Our target was a NIF system FeS cluster assembly NifU N-terminal domain-containing protein: MYSPEVLDHFQAPRNVGEIADADAIGEVGNPISGNNIKLYLKIDDERITDARFRTFGCAASIAASSKLTEIIIGQTLEDAQQIQNDTVAEALGGLPPTKMHCSAMAADGVHTAVENYRKRQGLS

We started from this antibody Fv: VH: QVQLVQSGAEVKKPGASVKVSCKASGYTFTDYYLNWVRQATGQGLEWMGWIDPYNGDTGYAQKFQGRVTMTRNTSISTAYMELSSLRSEDTAVYYCARTLYFLSEFSFPYWGQGTTVTVSS VL: QSVLTQPPSVSAAPGQKVTISCSGSSSNIELGEVSWYQQLPGTAPKLLIYDDDLRASGIPDRFSGSKSGTSATLGITGLQTGDEADYYCGTRDFSGGIYGVFGGGTKLTVL

The predicted pose of the binder on its target:
Amino acid sequence: MYSPEVLDHFQAPRNVGEIADADAIGEVGNPISGNNIKLYLKIDDERITDARFRTFGCAASIAASSKLTEIIIGQTLEDAQQIQNDTVAEALGGLPPTKMHCSAMAADGVHTAVENYRKRQGLS
Amino acid sequence: QVQLVQSGAEVKKPGASVKVSCKASGYTFTDYYLNWVRQATGQGLEWMGWIDPYNGDTGYAQKFQGRVTMTRNTSISTAYMELSSLRSEDTAVYYCARTLYFLSEFSFPYWGQGTTVTVSS
Amino acid sequence: QSVLTQPPSVSAAPGQKVTISCSGSSSNIELGEVSWYQQLPGTAPKLLIYDDDLRASGIPDRFSGSKSGTSATLGITGLQTGDEADYYCGTRDFSGGIYGVFGGGTKLTVL
Repeated sequence: MYSPEVLDHFQAPRNVGEIADADAIGEVGNPISGNNIKLYLKIDDERITDARFRTFGCAASIAASSKLTEIIIGQTLEDAQQIQNDTVAEALGGLPPTKMHCSAMAADGVHTAVENYRKRQGLS
Repeated sequence: QVQLVQSGAEVKKPGASVKVSCKASGYTFTDYYLNWVRQATGQGLEWMGWIDPYNGDTGYAQKFQGRVTMTRNTSISTAYMELSSLRSEDTAVYYCARTLYFLSEFSFPYWGQGTTVTVSS
Repeated sequence: QSVLTQPPSVSAAPGQKVTISCSGSSSNIELGEVSWYQQLPGTAPKLLIYDDDLRASGIPDRFSGSKSGTSATLGITGLQTGDEADYYCGTRDFSGGIYGVFGGGTKLTVL
């Protein structure tokens, strides 16, 4: 059912954890339903230099968050804001239709984090 | 090698509290949620709640809300489940269980040996 | 009364195939991921299947899982006397603030 890339990112997720002095945090999901992502970013000169996440969810949630961090480290904030709902799913070699919301949630996580960063800097 | 070692059997009277410990080894304690599950004699498994040992966040089954408290001490890699206002129907084996991969999910490959709690007058 | 319904017992002869059902709802099995556990007498449960159909490490391929809608199934082929145990399904439930739920269990007898 899952691609080899999804299984790899699920079984050995990258960049798990928090960043104590994060420059931006994006939290998306429904804590009551138990599914969420919290994305932590370090930002220097409008570039993401480090990204970490914590998530409460399924295998696809973990894999999407893990892959998302690999995609966005090194990107400018402008490029990170252009990540679409299906970007992470495609990078993982696809997700089952019932799991596509995990890719969307990852995209929303980075959009929220960048939006929060810009608000704090007065650039919103 | 992942191990979860629980405290010994307890005998309690109705109205008392019990605190069961679960000492983890063989992995980074704060990277995985721990869950507590109980099983009365001849009965099925009953999920009680989870704890995120990194920050201490918890989620409890509604049945136990107000009576259960889950905590941890990260310096000794130990989680705790305390159940108060004990009744005879709380007599059960109590297990701690760790999730399969990082972060939370509802799959448990690693279980403690179980702690028998007997509530009798 | 369990939120997830399993038959109380099933039986089959050595070498045969058996299936164990787990019926739930749109708020649990349909939305969540199903896991299956084997519990031998006097022992802690052992994970067999996770994420609906993935086998846990060391579990032989004669154990399989599947899910359709609000129902999940554990399949066991080539039954052995050592398979005689209690079997539980488990998943998350999103309906009442409950984050985990197990089925009531199924006793498998190998005759």

I'll mark antibody residues HC or LC, for heavy or light chain, and number each chain sequentially. Residues without a chain label belong to the target. Every structure and binding outcome here came from a model's predictions, and none was measured.

The site offered two aromatic patches: F56, against HC Y33 and HC W50, and F10, against HC Y101 and LC Y50. Polar contacts accompanied them. HC D52 and LC E33 formed salt bridges with R54 and K99, respectively, while LC D51 hydrogen-bonded to Y2 and LC R92 to N35. I'll call the best design at each point the reference, beginning with this one.

The first mutant was HC Y101→S + LC L54→I + LC F94→Y, and the predicted verdict was reduced binding. HC Y101 had rested on F10 and Q11, LC L54 on Y2, and LC F94 on S33. The model could not place the mutant reliably, so I can't say which mutation hurt.

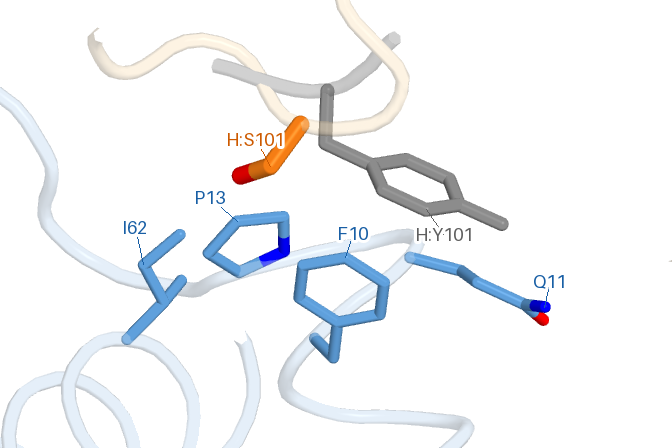
HC Y101→S near target F10, Q11, P13 and I62, with the old side chain gray, the new one orange and the target blue. Throughout, dashed lines are the polar contacts of just the one model drawn; only those that persist from model to model count as bonds in the text.

All told, HC F102→L + LC Y50→W + LC F94→L was predicted to bind more strongly, and it became the reference. In CDR-H3, HC L102 kept the contact with V16. In the framework, LC W50 stayed on F10 and also reached A59, plausibly through its larger ring system. In CDR-L3, LC L94 only grazed S33 and G34. This mutant alone could not apportion the credit.

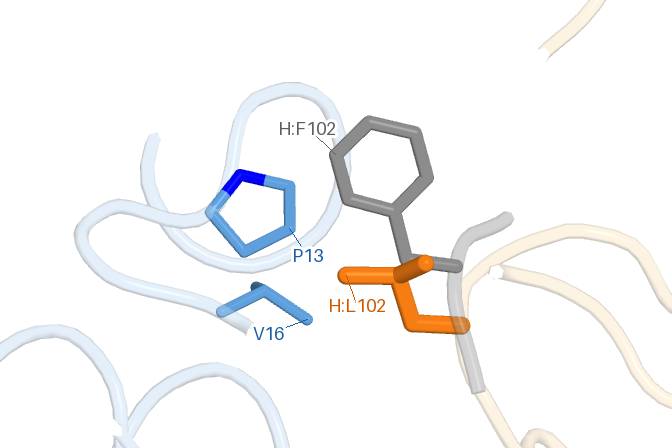
HC F102→L beside target P13 and V16.

Taken alone, LC E33→D might well bind less tightly than the reference, the model suggested. This CDR-L1 residue kept its salt bridge to K99 but lost its packing against C58. Aspartate is one methylene shorter than glutamate, so reach apparently mattered even with the charge preserved.

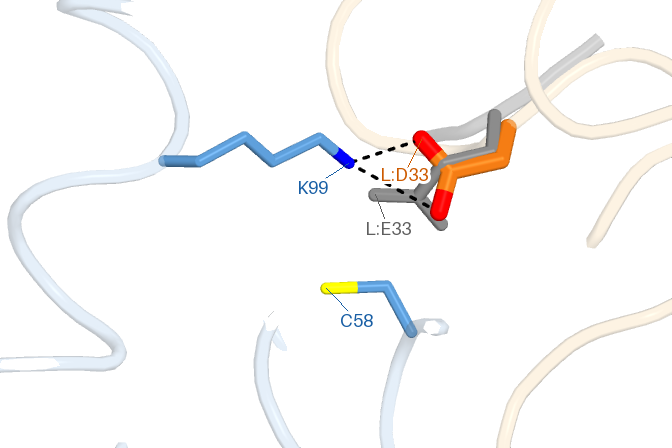
LC E33→D with target C58 and K99.

If I had to sum up the prediction for HC Y54→R in a word, it'd be worse. The CDR-H2 tyrosine had lain against target E18 and R54. The new arginine instead put a positive charge near the target's own R54, probably trading packing for repulsion. HC L100 also lost contact with F10.

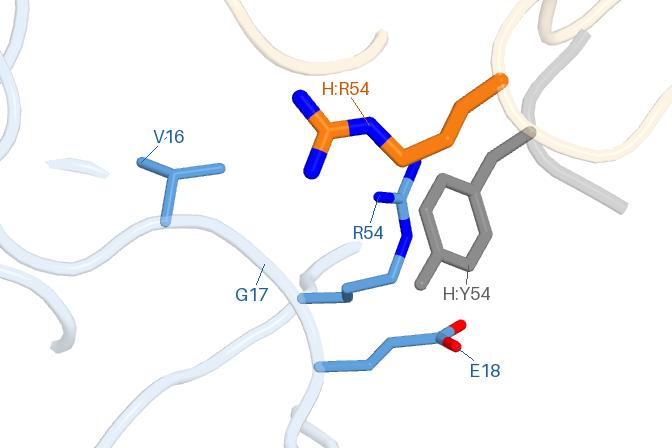
HC Y54→R near target V16, G17, E18 and R54.

From what the model said, HC D52→T likely had little effect on binding, and the reference stayed. The salt bridge from CDR-H2 to R54 disappeared, while threonine settled against F56. Perhaps the new packing compensated, or perhaps the bridge had been worth little, as often happens when water competes for the charges.

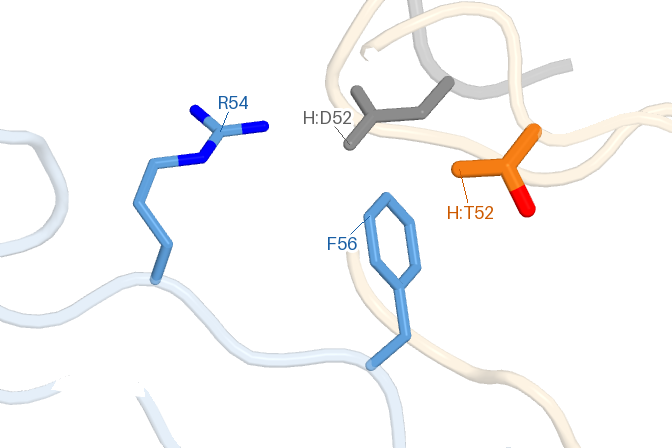
HC D52→T with target R54 and F56.

Incorporating LC W50→Y was expected to reduce affinity. Restoring the original tyrosine preserved its contact with F10 but gave up A59, and HC L100 came off F10. This reversal isolated one of the three mutations we had kept, and suggested that tryptophan's broader surface suited this hydrophobic patch.

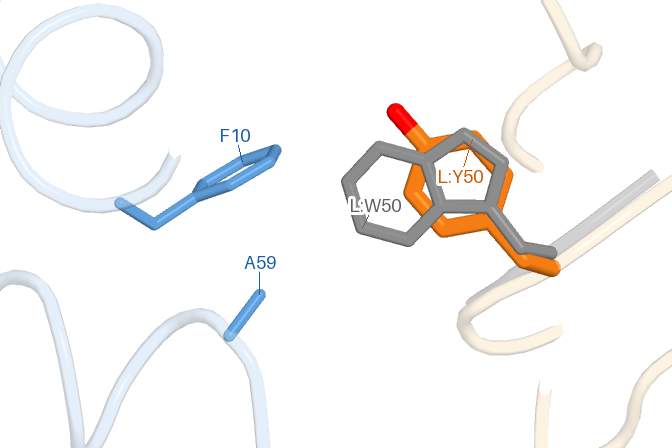
LC W50→Y beside target F10 and A59.

The computed verdict on HC Y54→S + HC Y101→F + HC E105→R was sharply reduced binding. In the reference, HC Y54 had covered E18 and R54, HC Y101 had brushed F10 and I62, and HC E105 had leaned on C58. No dependable pose emerged. Losing a ring in CDR-H2 and reversing a charge in CDR-H3 were both plausible costs, but neither was isolated.

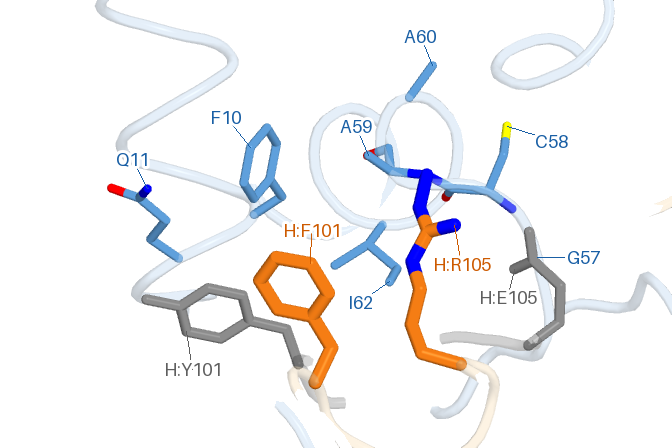
HC Y101→F + HC E105→R amid target residues including F10, C58 and I62.

All told, HC L102→R + LC L54→V + LC R92→Q bound more weakly in the model. HC R102 met P13 where leucine had met V16, LC V54 let go of Y2, and LC Q92 skimmed G57 and C58 without the hydrogen bond to N35. The whole pose shifted. HC L103 picked up V16 and F53, and HC W50 picked up F56, but HC L100 left F10, LC W50 left A59, and LC D51 lost its hydrogen bond to Y2. The new packing apparently failed to repay those losses.

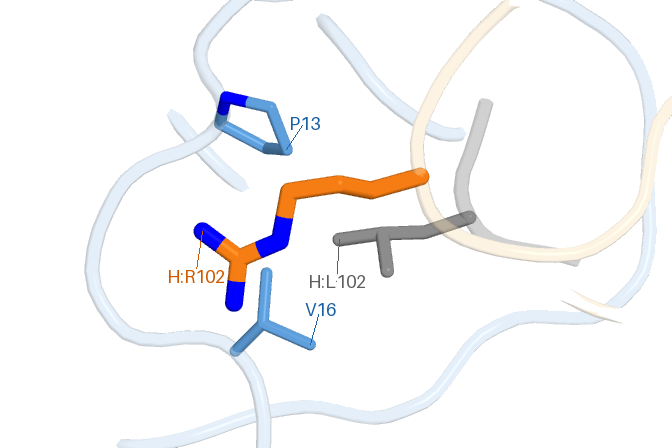
HC L102→R with target P13 and V16.

Taken as a set, HC S104→V + LC E33→Y + LC I98→F was predicted to bind far less tightly. HC S104 had only brushed G57, but LC E33 had engaged C58 and K99, and LC I98 had nestled against I32 and F56, with a backbone hydrogen bond to I32. Added bulk or the lost charge might have been responsible, though there was no trustworthy pose to check.

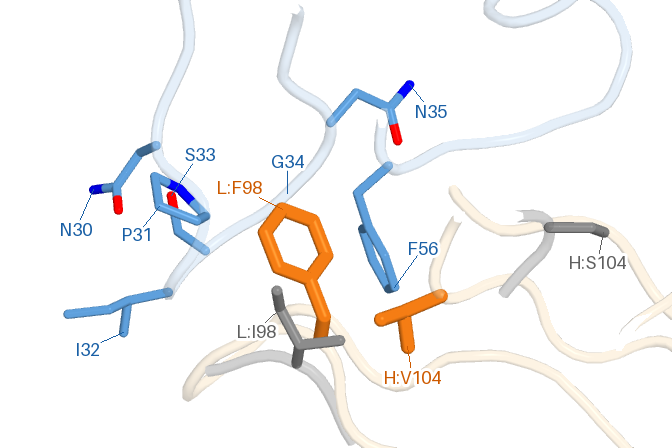
LC I98→F + HC S104→V, laid onto the earlier design's pose, near target residues including I32, G34 and F56.

In a word, the prediction for HC D31→W + HC Y101→Q + HC E105→Y was worse, and by a wide margin. HC D31, in CDR-H1, had lightly touched R54, as HC Y101 had F10 and I62, while HC E105 had rested on C58. Two new aromatic side chains may have been hard to accommodate, but the mutant's placement was too uncertain to tell.

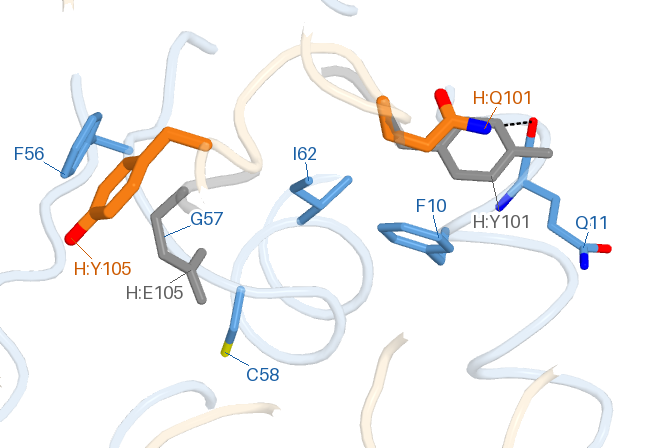
HC Y101→Q + HC E105→Y among target residues including F10, F56 and C58.

From what the model said, HC L100→P + LC L54→I + LC G97→D likely diminished binding greatly. The two leucines had contacted F10 and Y2, respectively, and LC G97 had just reached I32 and S33. No convincing complex formed in the model. Adding proline and removing glycine both restrict a backbone, so altered loop shapes were one possible cause.

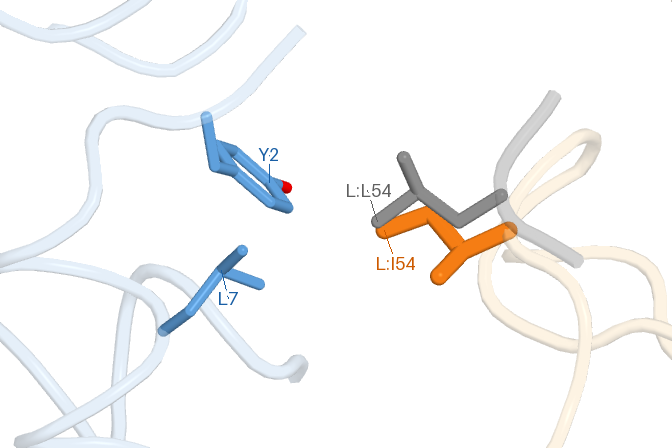
LC L54→I beside target Y2 and L7.

Incorporating LC D51→Y was expected to reduce affinity severely. This CDR-L2 aspartate had both pressed against and hydrogen-bonded to Y2, and had formed a salt bridge with K99. Changing it alone left the model without a reliable pose. I'd infer that a bulky, neutral ring could not stand in for a compact acid here.

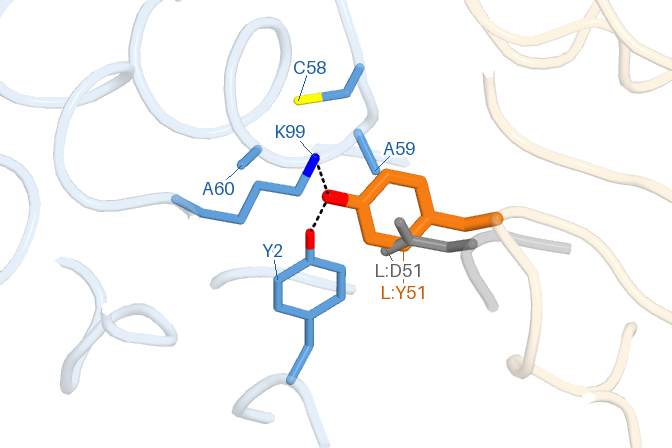
LC D51→Y with target Y2, C58, A59, A60 and K99.

The predicted verdict on HC Y101→G + HC L103→G + HC S104→G was improved binding, making this the new reference. All three original CDR-H3 residues had made only glancing contacts. HC G101 and HC G104 still did, but HC G103 now formed a backbone-to-backbone hydrogen bond with G57. HC W50 gained F56 and HC L102 gained F53, although LC W50 lost A59 and LC D51 lost its bridge to K99. Glycine permits backbone angles that other residues resist, so together these mutations may have let the loop sit closer.

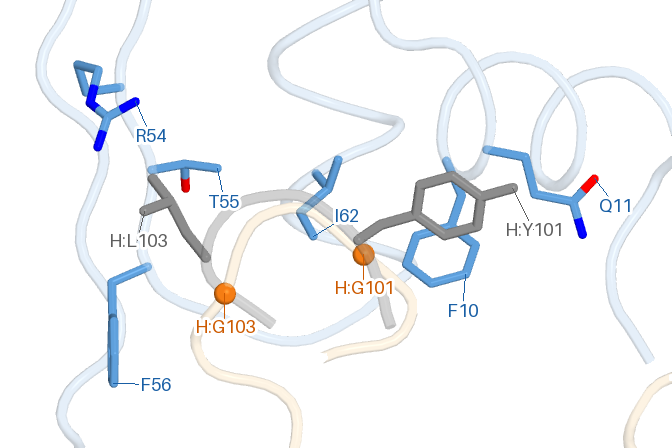
HC L103→G + HC Y101→G near target residues including F10, F56 and I62.

All told, HC G101→T + LC R92→N + LC L94→I was computed to bind more weakly. HC T101 packed against F10, A59 and I62, and LC I94 kept leucine's contact with S33. HC E105 gained C58 and a hydrogen bond to the A59 backbone, and LC W50 regained A59. However, HC L102 left F53, and LC N92 lost the hydrogen bond to N35 with nothing steady in its place. Those losses may have outweighed the gains.

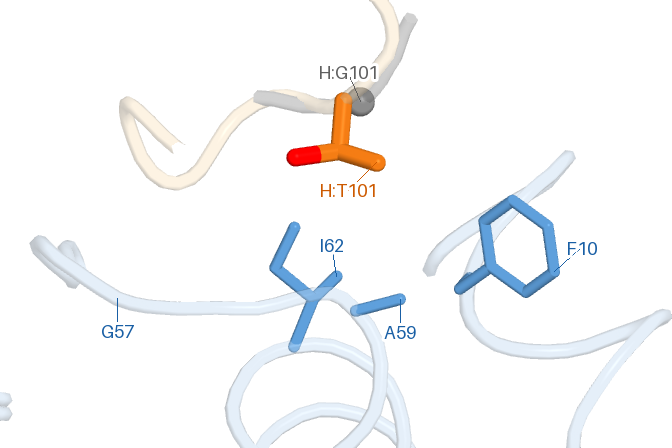
HC G101→T with target F10, G57, A59 and I62.

Taken together, HC Y54→L + HC G101→E + LC L94→T might well bind less tightly than the reference, by the model's estimate. HC L54 kept E18 and R54, LC T94 kept S33, and HC E101 lay against F10 and Q11. LC W50 recovered A59, LC D51 recovered K99, and LC R92 hydrogen-bonded to the S33 backbone. But the bond between HC G103 and G57 disappeared, hinting that the loop's backbone fit mattered more than those additions.

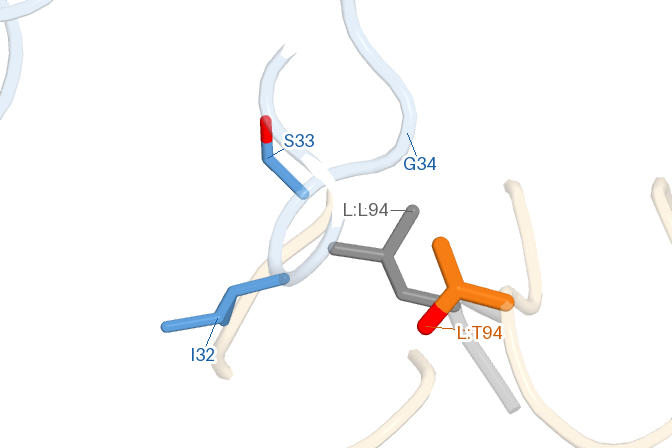
LC L94→T beside target I32, S33 and G34.

If I had to sum up the prediction for LC L94→V in a word, it'd be better, and this mutation was kept. Leucine had rested on S33, whereas valine only skimmed I32 and S33. The gains came elsewhere: HC F106 against F56, LC L31 against I32, and LC W50 against A59. The smaller side chain may have let the rest of the interface settle.

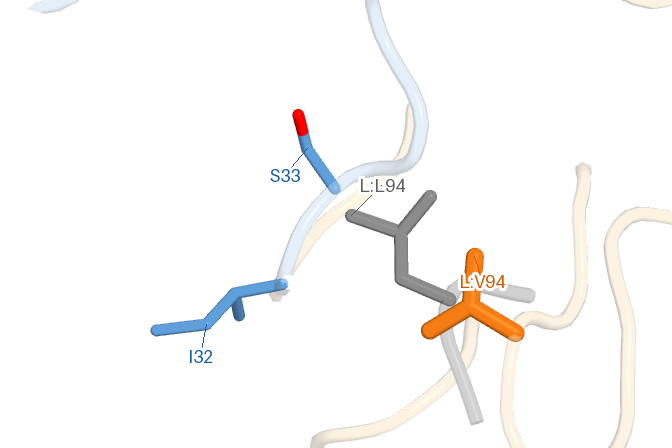
LC L94→V with target I32 and S33.

That made the overall best design HC Y101→G + HC F102→L + HC L103→G + HC S104→G + LC Y50→W + LC F94→V. It had a confidently modelled interface and was predicted to bind far better than the start.

Its sequence was: VH: QVQLVQSGAEVKKPGASVKVSCKASGYTFTDYYLNWVRQATGQGLEWMGWIDPYNGDTGYAQKFQGRVTMTRNTSISTAYMELSSLRSEDTAVYYCARTLGLGGEFSFPYWGQGTTVTVSS VL: QSVLTQPPSVSAAPGQKVTISCSGSSSNIELGEVSWYQQLPGTAPKLLIWDDDLRASGIPDRFSGSKSGTSATLGITGLQTGDEADYYCGTRDVSGGIYGVFGGGTKLTVL

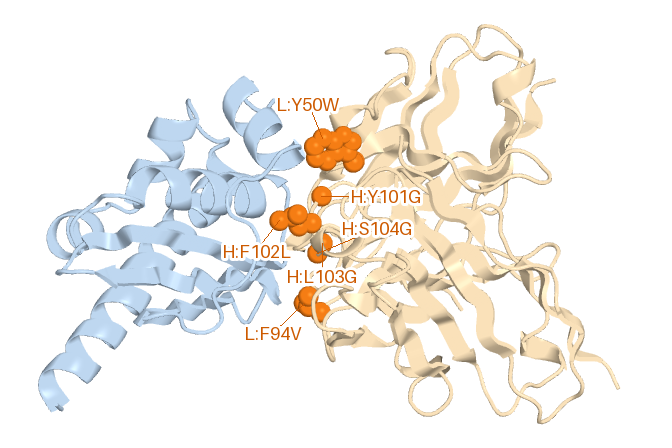
The whole final complex, with the target pale blue, the antibody pale orange and side chains that differ from the start as orange spheres.

So what did this target want? The predictions favored hydrophobic cover: LC W50 and HC L100 on F10, HC Y33 and HC F106 on F56, HC L102 among P13, V16, F53 and I62, LC L54 on Y2, and LC I98 on G34 and F56. They favored glutamate's reach at LC 33 for C58 and K99, aspartate at LC 51 for Y2, and tyrosine at HC 54 for E18 and R54. LC R92 also looked worth keeping for N35, though it was never changed alone, whereas HC 52 tolerated threonine. Small residues had their place too, with valine at LC 94 and, as a group, glycines at HC 101, 103 and 104, where the loop's backbone met G57. The predictions argued against arginine at HC 54, a bulky ring at LC 51, a shorter acid at LC 33 and a smaller ring at LC 50, and more tentatively against buying extra packing at the cost of the hydrogen bonds to N35 and G57.